The target was shikimate kinase from Rhodocytophaga, an enzyme of the pathway that supplies aromatic amino acids. The binding site was largely helical, bordered by loops, and mixed hydrophobic side chains with charged ones. The binder was a nanobody, numbered here sequentially along its chain and not by an antibody convention. All structures and outcomes were computed, so each verdict describes a predicted interface that no experiment has tested.

Target sequence: MRIYLVGMPGSGKSTMGKALARLLQYTFIDLDDRIISQEGMSIAQIFEQKGENYFREAEKQALQATFEEQNILVATGGGTPCFFDNMEQINAQGTSIFLNIPLKQIAGRLSPEKNKKIIRPLFDGKSEEQIKESLQLMWEKRFPFYKQAHLHITSPQTKPEKVMEMLLKTNY

Starting nanobody: QVQLVESGGGLVQPGGRLRLSCAASGFTSYIELTQWYRQSPGTERELVAAIFSFPGGTDYGDSVKGRFTISRDNAKTTVYLEMNSLKPEDTATYYCSAIAGAGYYWGRGTQVTVSS

Computed backbone of the complex, before any changes:
Amino acid sequence: MRIYLVGMPGSGKSTMGKALARLLQYTFIDLDDRIISQEGMSIAQIFEQKGENYFREAEKQALQATFEEQNILVATGGGTPCFFDNMEQINAQGTSIFLNIPLKQIAGRLSPEKNKKIIRPLFDGKSEEQIKESLQLMWEKRFPFYKQAHLHITSPQTKPEKVMEMLLKTNY
Amino acid sequence: QVQLVESGGGLVQPGGRLRLSCAASGFTSYIELTQWYRQSPGTERELVAAIFSFPGGTDYGDSVKGRFTISRDNAKTTVYLEMNSLKPEDTATYYCSAIAGAGYYWGRGTQVTVSS
């Protein structure tokens, strides 16, 4: 079986993906790491040296290569589902899981410190609110792709064992 | 270290033009969203423009639509704000911010002053 995690940056795709892959005894794949390995440079260097169009083609090719593998769990990039027919192919070739964590929770995870220190005074006190507003803009554009996932996880407290139980019930 | 550095601010007459730059350095993840905000003394921060990493990926505040353009260079490490037909009410400190990987980042700002 092939399992694909989709969701916003900060939704916990890598953390959940590793735990779930361990429970299933699947190979965990970070799609960005595959792209880095194939290109021999960081994602930032790919954008700098070759541009976004090149990166998105490399991402599509890396994703398509996973369709030849079995017993894998793939953490996709936040934008992966939104380009080409990638979300359609994910759903045709495997089982997709949308980590639909509330934007407020994601904003808390993206803050520099959980202790609520204000490192840059221009974002004092309201840094989580500012992050949430930025996430809302991105969400409105990406949600139509993420919502197509087969399974949706909405609670940040959902344990990997529960997700595995859901997967086994939906896989005929 | 991850940094965002704004530049290109200054004093300009009404009707003038400026180009702001937001230079990103030290990032190891691609930048999913870059935004320009502005703030005048005694006011709340206002979204000016946003550029996303996906198709159709720009958005603008209502007060700047048609006058300002956000763009990225071919290297994708610098984001620009082209400001045309500048008005006194555009006077503010302009900040860039970014979401990249699991982090949220912002710069220290650059001052734009539009006065006759």

In the starting model, Y30 of the binder's CDR1 lay against the target's I43, F47 and F55, while its neighbor E32 formed a salt bridge with the target's R142. CDR2 faced the target's F83, L137, M138 and K141, and CDR3 met P9 and the helix running from I131 to M138. Framework residues added contacts on either side. Each round mutated the parent sequence, meaning the best design up to that point, and was judged against it.

The first round introduced G56Y in CDR2, and the target was predicted to find this variant an essentially unchanged partner. The glycine had only grazed the target's K141, and the tyrosine formed no lasting contact. Nearby CDR2 residues gained contacts while the binder's I99 and W106 lost some. An aromatic ring apparently added little with no surface to rest on, and the parent sequence was kept.

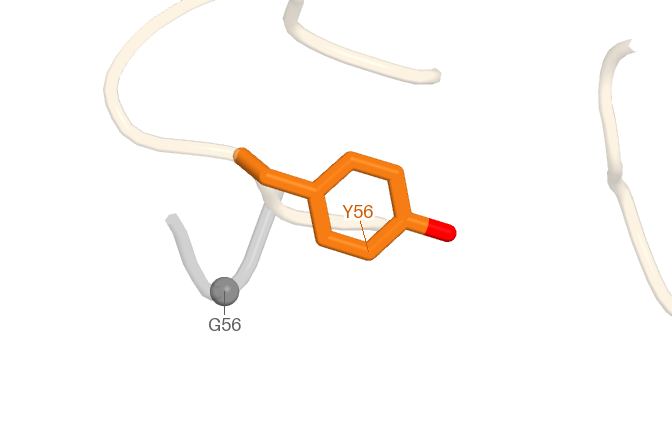
G56Y, with the old binder laid onto the new pose, the old residue in gray and the new in orange; target residues, blue in these close-ups, are too distant to be drawn here. These views use one predicted model apiece and draw its polar contacts as dashes; a bond that most other predictions lack is treated as absent in the text.

F54L, also in CDR2, probably improved binding, according to the prediction. Leucine touched the same target residues as phenylalanine had, F83 and K141, while the framework residues A75 and K76 lost some contacts. The contacts did not explain the gain, although a smaller side chain may have fitted more easily. F54L entered the parent sequence.

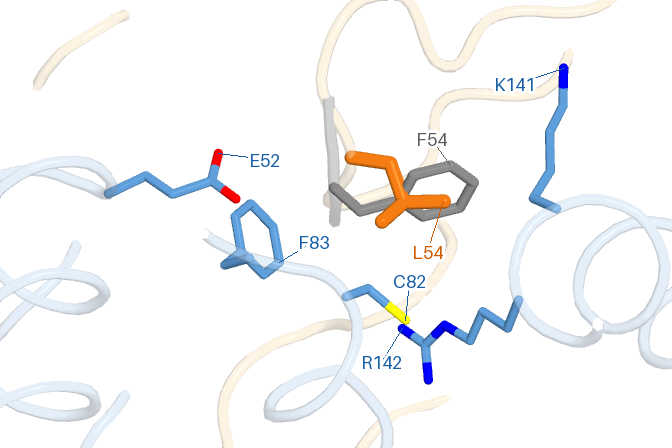
F54L with the target's E52, C82, F83, K141 and R142.

The modeled complex suggested that Y104N, in CDR3, loosened binding. In the parent sequence, the tyrosine rested against the target's I131 and hydrogen-bonded to S134, whereas the variant could not be placed with confidence. Asparagine can form hydrogen bonds, but it presumably lacked the reach and nonpolar surface of the ring. Tyrosine was retained.

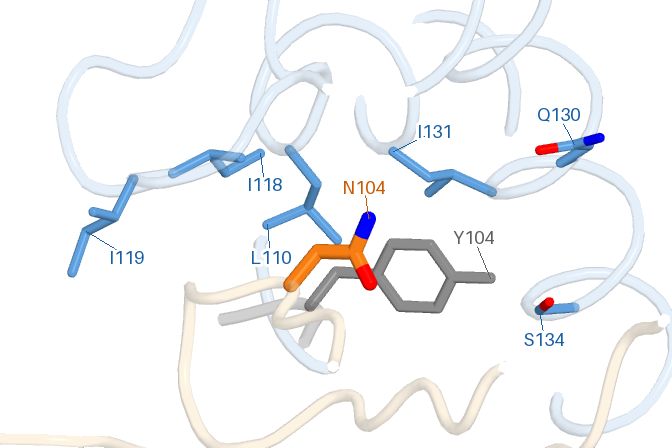
Y104N near the target's L110, Q130, I131 and S134.

The next round tried Y104L, and in silico its affinity declined relative to the parent sequence. Again no reliable pose emerged. Leucine offered nonpolar surface for the target's I131 but no hydroxyl for S134. Together, the two substitutions suggested that this position benefited from a long, flat side chain with a polar tip, and the tyrosine stayed.

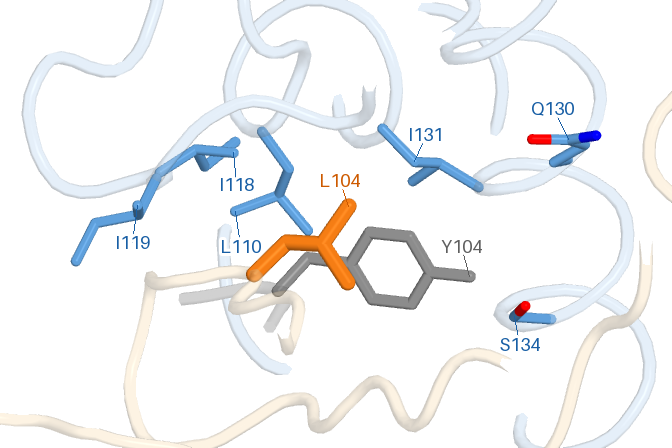
Y104L near the target's L110, Q130, I131 and S134.

With E32W in CDR1, the predicted association seemed to deteriorate sharply. The glutamate had touched the target's P9 and paired with R142, and without it the binding pose became uncertain. Tryptophan removed the negative charge and added considerable bulk, either of which could have been responsible. The mutation was discarded.

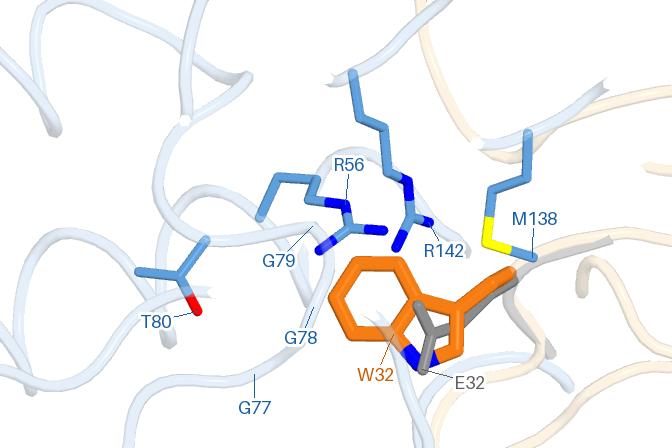
The E32W variant laid onto the earlier design's pose, with the target's R56, G77 to T80, M138 and R142.

When A102L was engineered into CDR3, the target was expected to find the nanobody about as good a partner as before. The alanine's backbone had hydrogen-bonded to the target's N115, whereas leucine lay against L110. A polar contact thus gave way to a hydrophobic one of apparently similar worth, and the parent sequence stood.

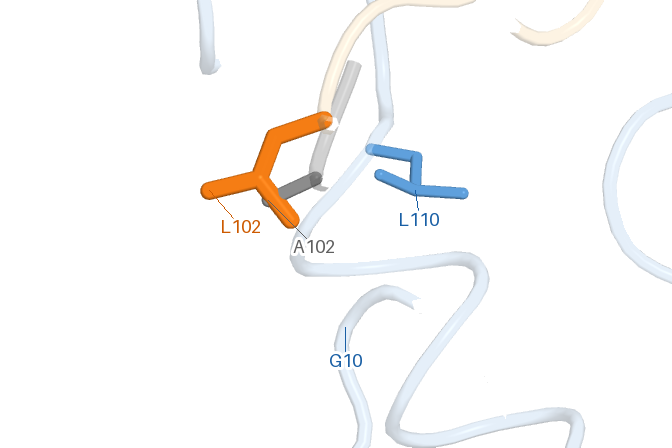
A102L with the target's G10 and L110.

The paired mutations T28A in CDR1 and L54K in CDR2 probably impaired binding severely, as modeled. The threonine had only skimmed the target's S42, I43 and A44, while the leucine had rested on F83 and K141. The variant had no dependable pose. A lysine close to the target's K141 and R142 could have suffered charge repulsion, but neither mutation was tested alone, so the cause remained open. Both were dropped.

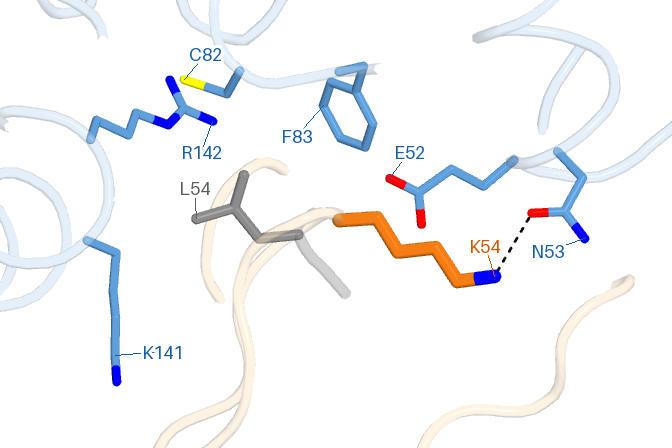
L54K near the target's E52, F83, K141 and R142.

For G103R in CDR3, the modeled complex suggested tighter binding than that of the parent sequence. The glycine had brushed the target's L110 and N115, and arginine itself made only a glancing contact with L110. The new interactions appeared elsewhere: the binder's I99 reached L110, and T28 formed a backbone hydrogen bond with the target's A44. The benefit may have been indirect, perhaps because replacing a flexible glycine changed how the loop sat. G103R was carried forward.

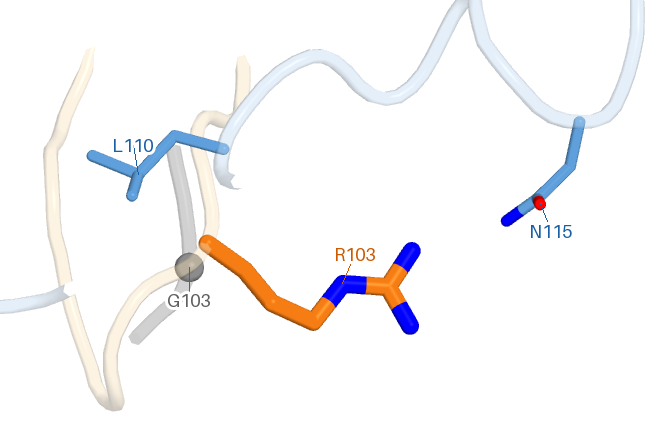
G103R with the target's L110 and N115.

The following round made L33F in CDR1, and computed affinity improved over the parent sequence. Leucine had contacted the target's S134 and M138. Phenylalanine kept both and also reached L137, so that it spanned a full turn of the helix. A broader ring plausibly covered more of this largely nonpolar face, and L33F was adopted.

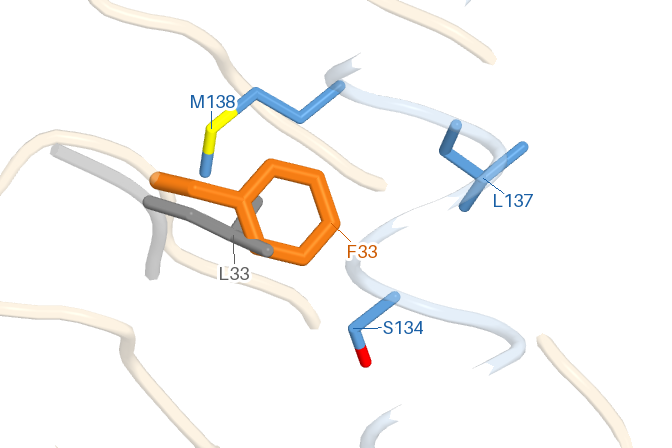
L33F with the target's S134, L137 and M138.

With F52T and L54G together in CDR2, the predicted association seemed to improve greatly. Both residues lost contacts: threonine kept the target's M138 and K141 but gave up L137, and glycine retained only a faint touch on F83. However, the backbones of the binder's G56 and T58 now hydrogen-bonded to the target's K141, and E32 gained contact with M138. A few other contacts lapsed, including the bond from T28 to the target's A44.

Removing bulk may have let the loop settle around the lysine, whose amino group is a good donor to backbone carbonyls. The gain could not be assigned to either mutation alone, and both joined the parent sequence.

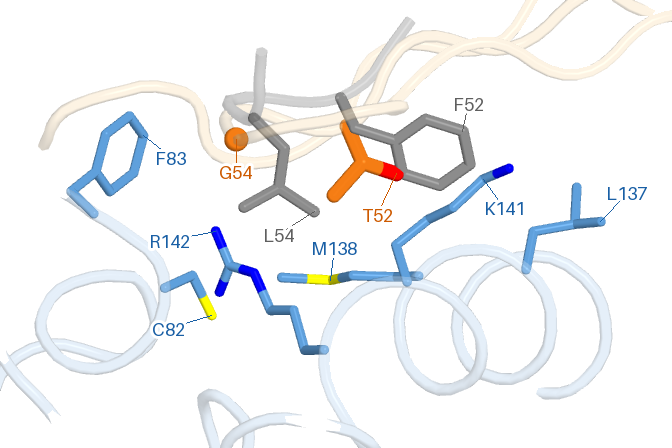
F52T and L54G with the target's F83, L137, M138, K141 and R142.

Once F33M and G54N were both engineered in, the target was predicted to find the nanobody a much looser partner. Methionine touched the same target residues as phenylalanine had, S134, L137 and M138, and asparagine engaged C82 and F83 more fully than glycine. Elsewhere, despite some gains, the binder's S53 and Y104 lost hydrogen bonds to the target's E52 and S134, respectively, and E32 no longer lay against R142. Losing the rigid ring, losing the glycine, or both may have shifted the interface. Neither mutation was kept.

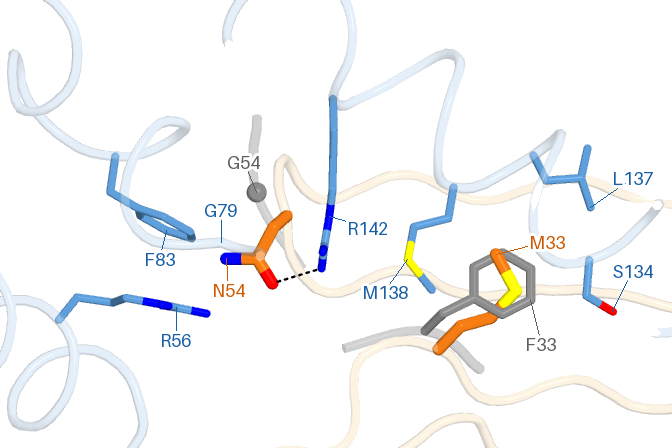
F33M and G54N with the target's R56, F83, S134, L137, M138 and R142.

Y30F in CDR1 probably made little difference to predicted binding. Phenylalanine stayed against the target's I43 and F47 and exchanged F55 for E52 and R56, while the binder's I99 and W106 picked up contacts. The hydroxyl therefore seemed dispensable on this partly aromatic patch, but removing it brought no clear advantage, and the parent sequence kept tyrosine.

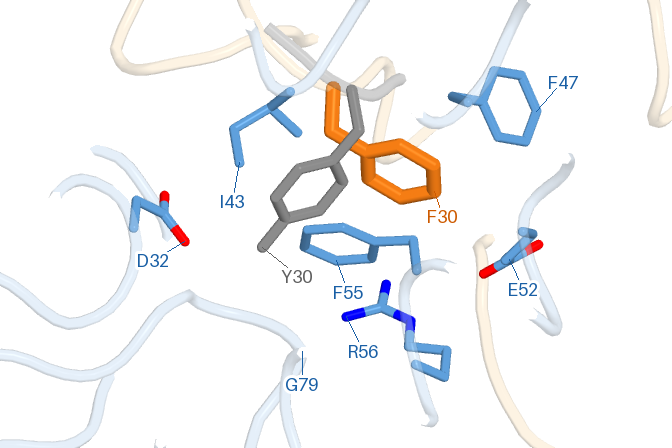
Y30F with the target's I43, F47, E52, F55 and R56.

The modeled complex suggested that F33L combined with G54S loosened binding considerably. Leucine lost the target's L137, as did the framework residue L47. Serine made more contacts than glycine had, touching the target's F83 and hydrogen-bonding to R56 and, through the backbone, to R142. As in the F33M and G54N variant, though, the binder's S53 lost its bond to the target's E52, and E32 lost its packing against R142. Undoing the earlier L33F gain likely contributed, but the share due to serine was unknown. The parent sequence was unchanged.

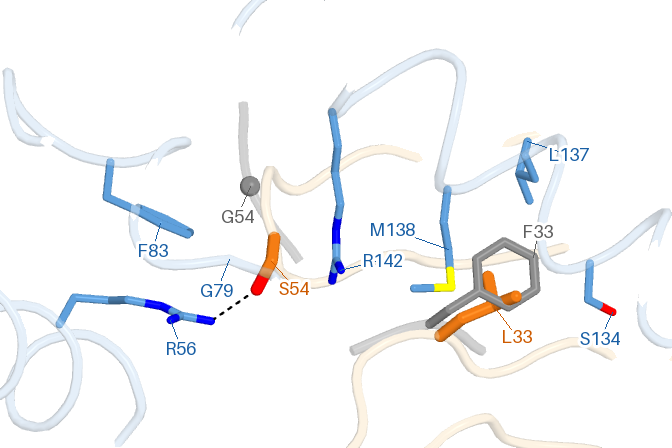
F33L and G54S with the target's R56, F83, S134, L137, M138 and R142.

Next came T52W in CDR2, whose affinity in silico fell far below that of the parent sequence. Tryptophan kept contact with the target's K141 but lost M138. The backbone hydrogen bonds from the binder's G56 and T58 to K141 disappeared, as did the contact of E32 with M138. These were the interactions that had arrived with F52T and L54G, which supported the inference that a large ring at position 52 kept the loop from closing on the lysine. Threonine was retained.

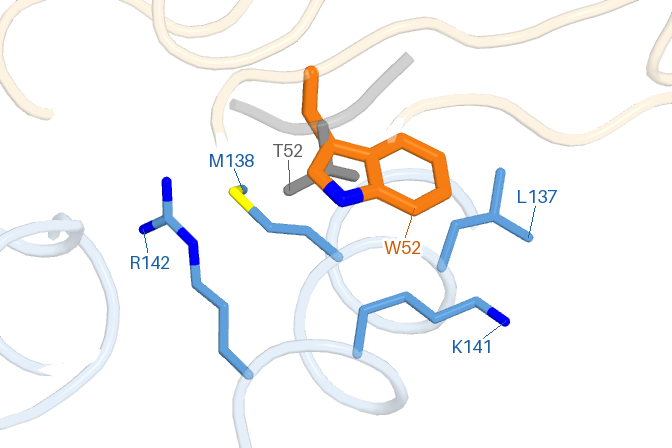
T52W with the target's L137, M138, K141 and R142.

With S29R in CDR1, the predicted association seemed to hold. Serine had scarcely reached the target's A44, whereas arginine formed a salt bridge with the target's D32. The cost of desolvating the charges and ordering a long side chain may have offset the attraction, and the mutation was not adopted.

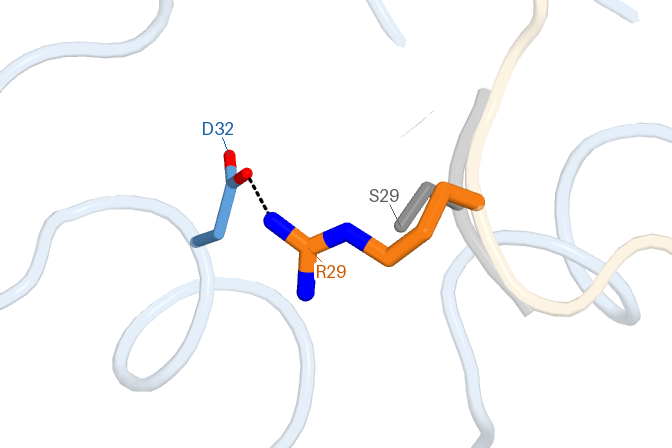
S29R with the target's D32.

The best design overall was the one produced by F52T and L54G. Relative to the starting nanobody it carried L33F, F52T, F54G and G103R, and it was predicted to bind far better, with a confidently modeled interface.

Final nanobody: QVQLVESGGGLVQPGGRLRLSCAASGFTSYIEFTQWYRQSPGTERELVAAITSGPGGTDYGDSVKGRFTISRDNAKTTVYLEMNSLKPEDTATYYCSAIAGARYYWGRGTQVTVSS

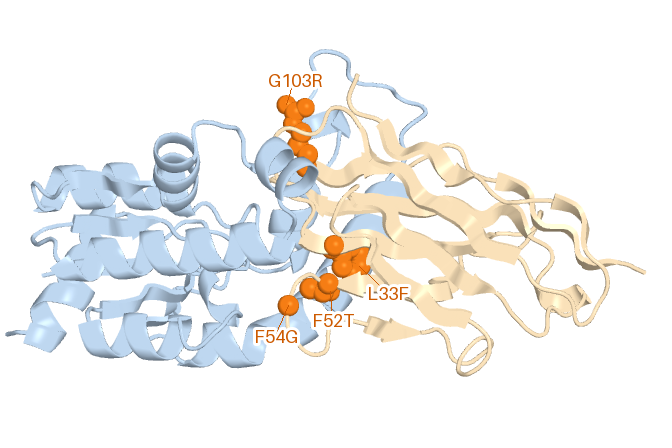
The whole final complex, with the target in pale blue, the binder in pale orange and the side chains that differ from the start as orange spheres.

For this target, the predictions favored a binder that covered the helix from Q130 to R142 with well-matched side chains. They favored phenylalanine at binder position 33 across S134, L137 and M138, glutamate at 32 to pair with R142, and tyrosine at 104 to lie on I131 and hydrogen-bond to Q130 and S134. In CDR2, they favored a small residue at 52, accompanied by glycine at 54, with the loop's backbone meeting the target's K141. Either tyrosine or phenylalanine at 30 suited the target's I43 and F47, and arginine at 103 outperformed glycine, perhaps indirectly.

The changes to avoid were tryptophan at binder positions 32 or 52, shorter nonaromatic residues at 104, and the joint replacement of F33 and G54. New contacts from positions 29 and 102 brought no clear predicted gain, and additions elsewhere did not rescue variants that lost their hold around the target's K141 and R142.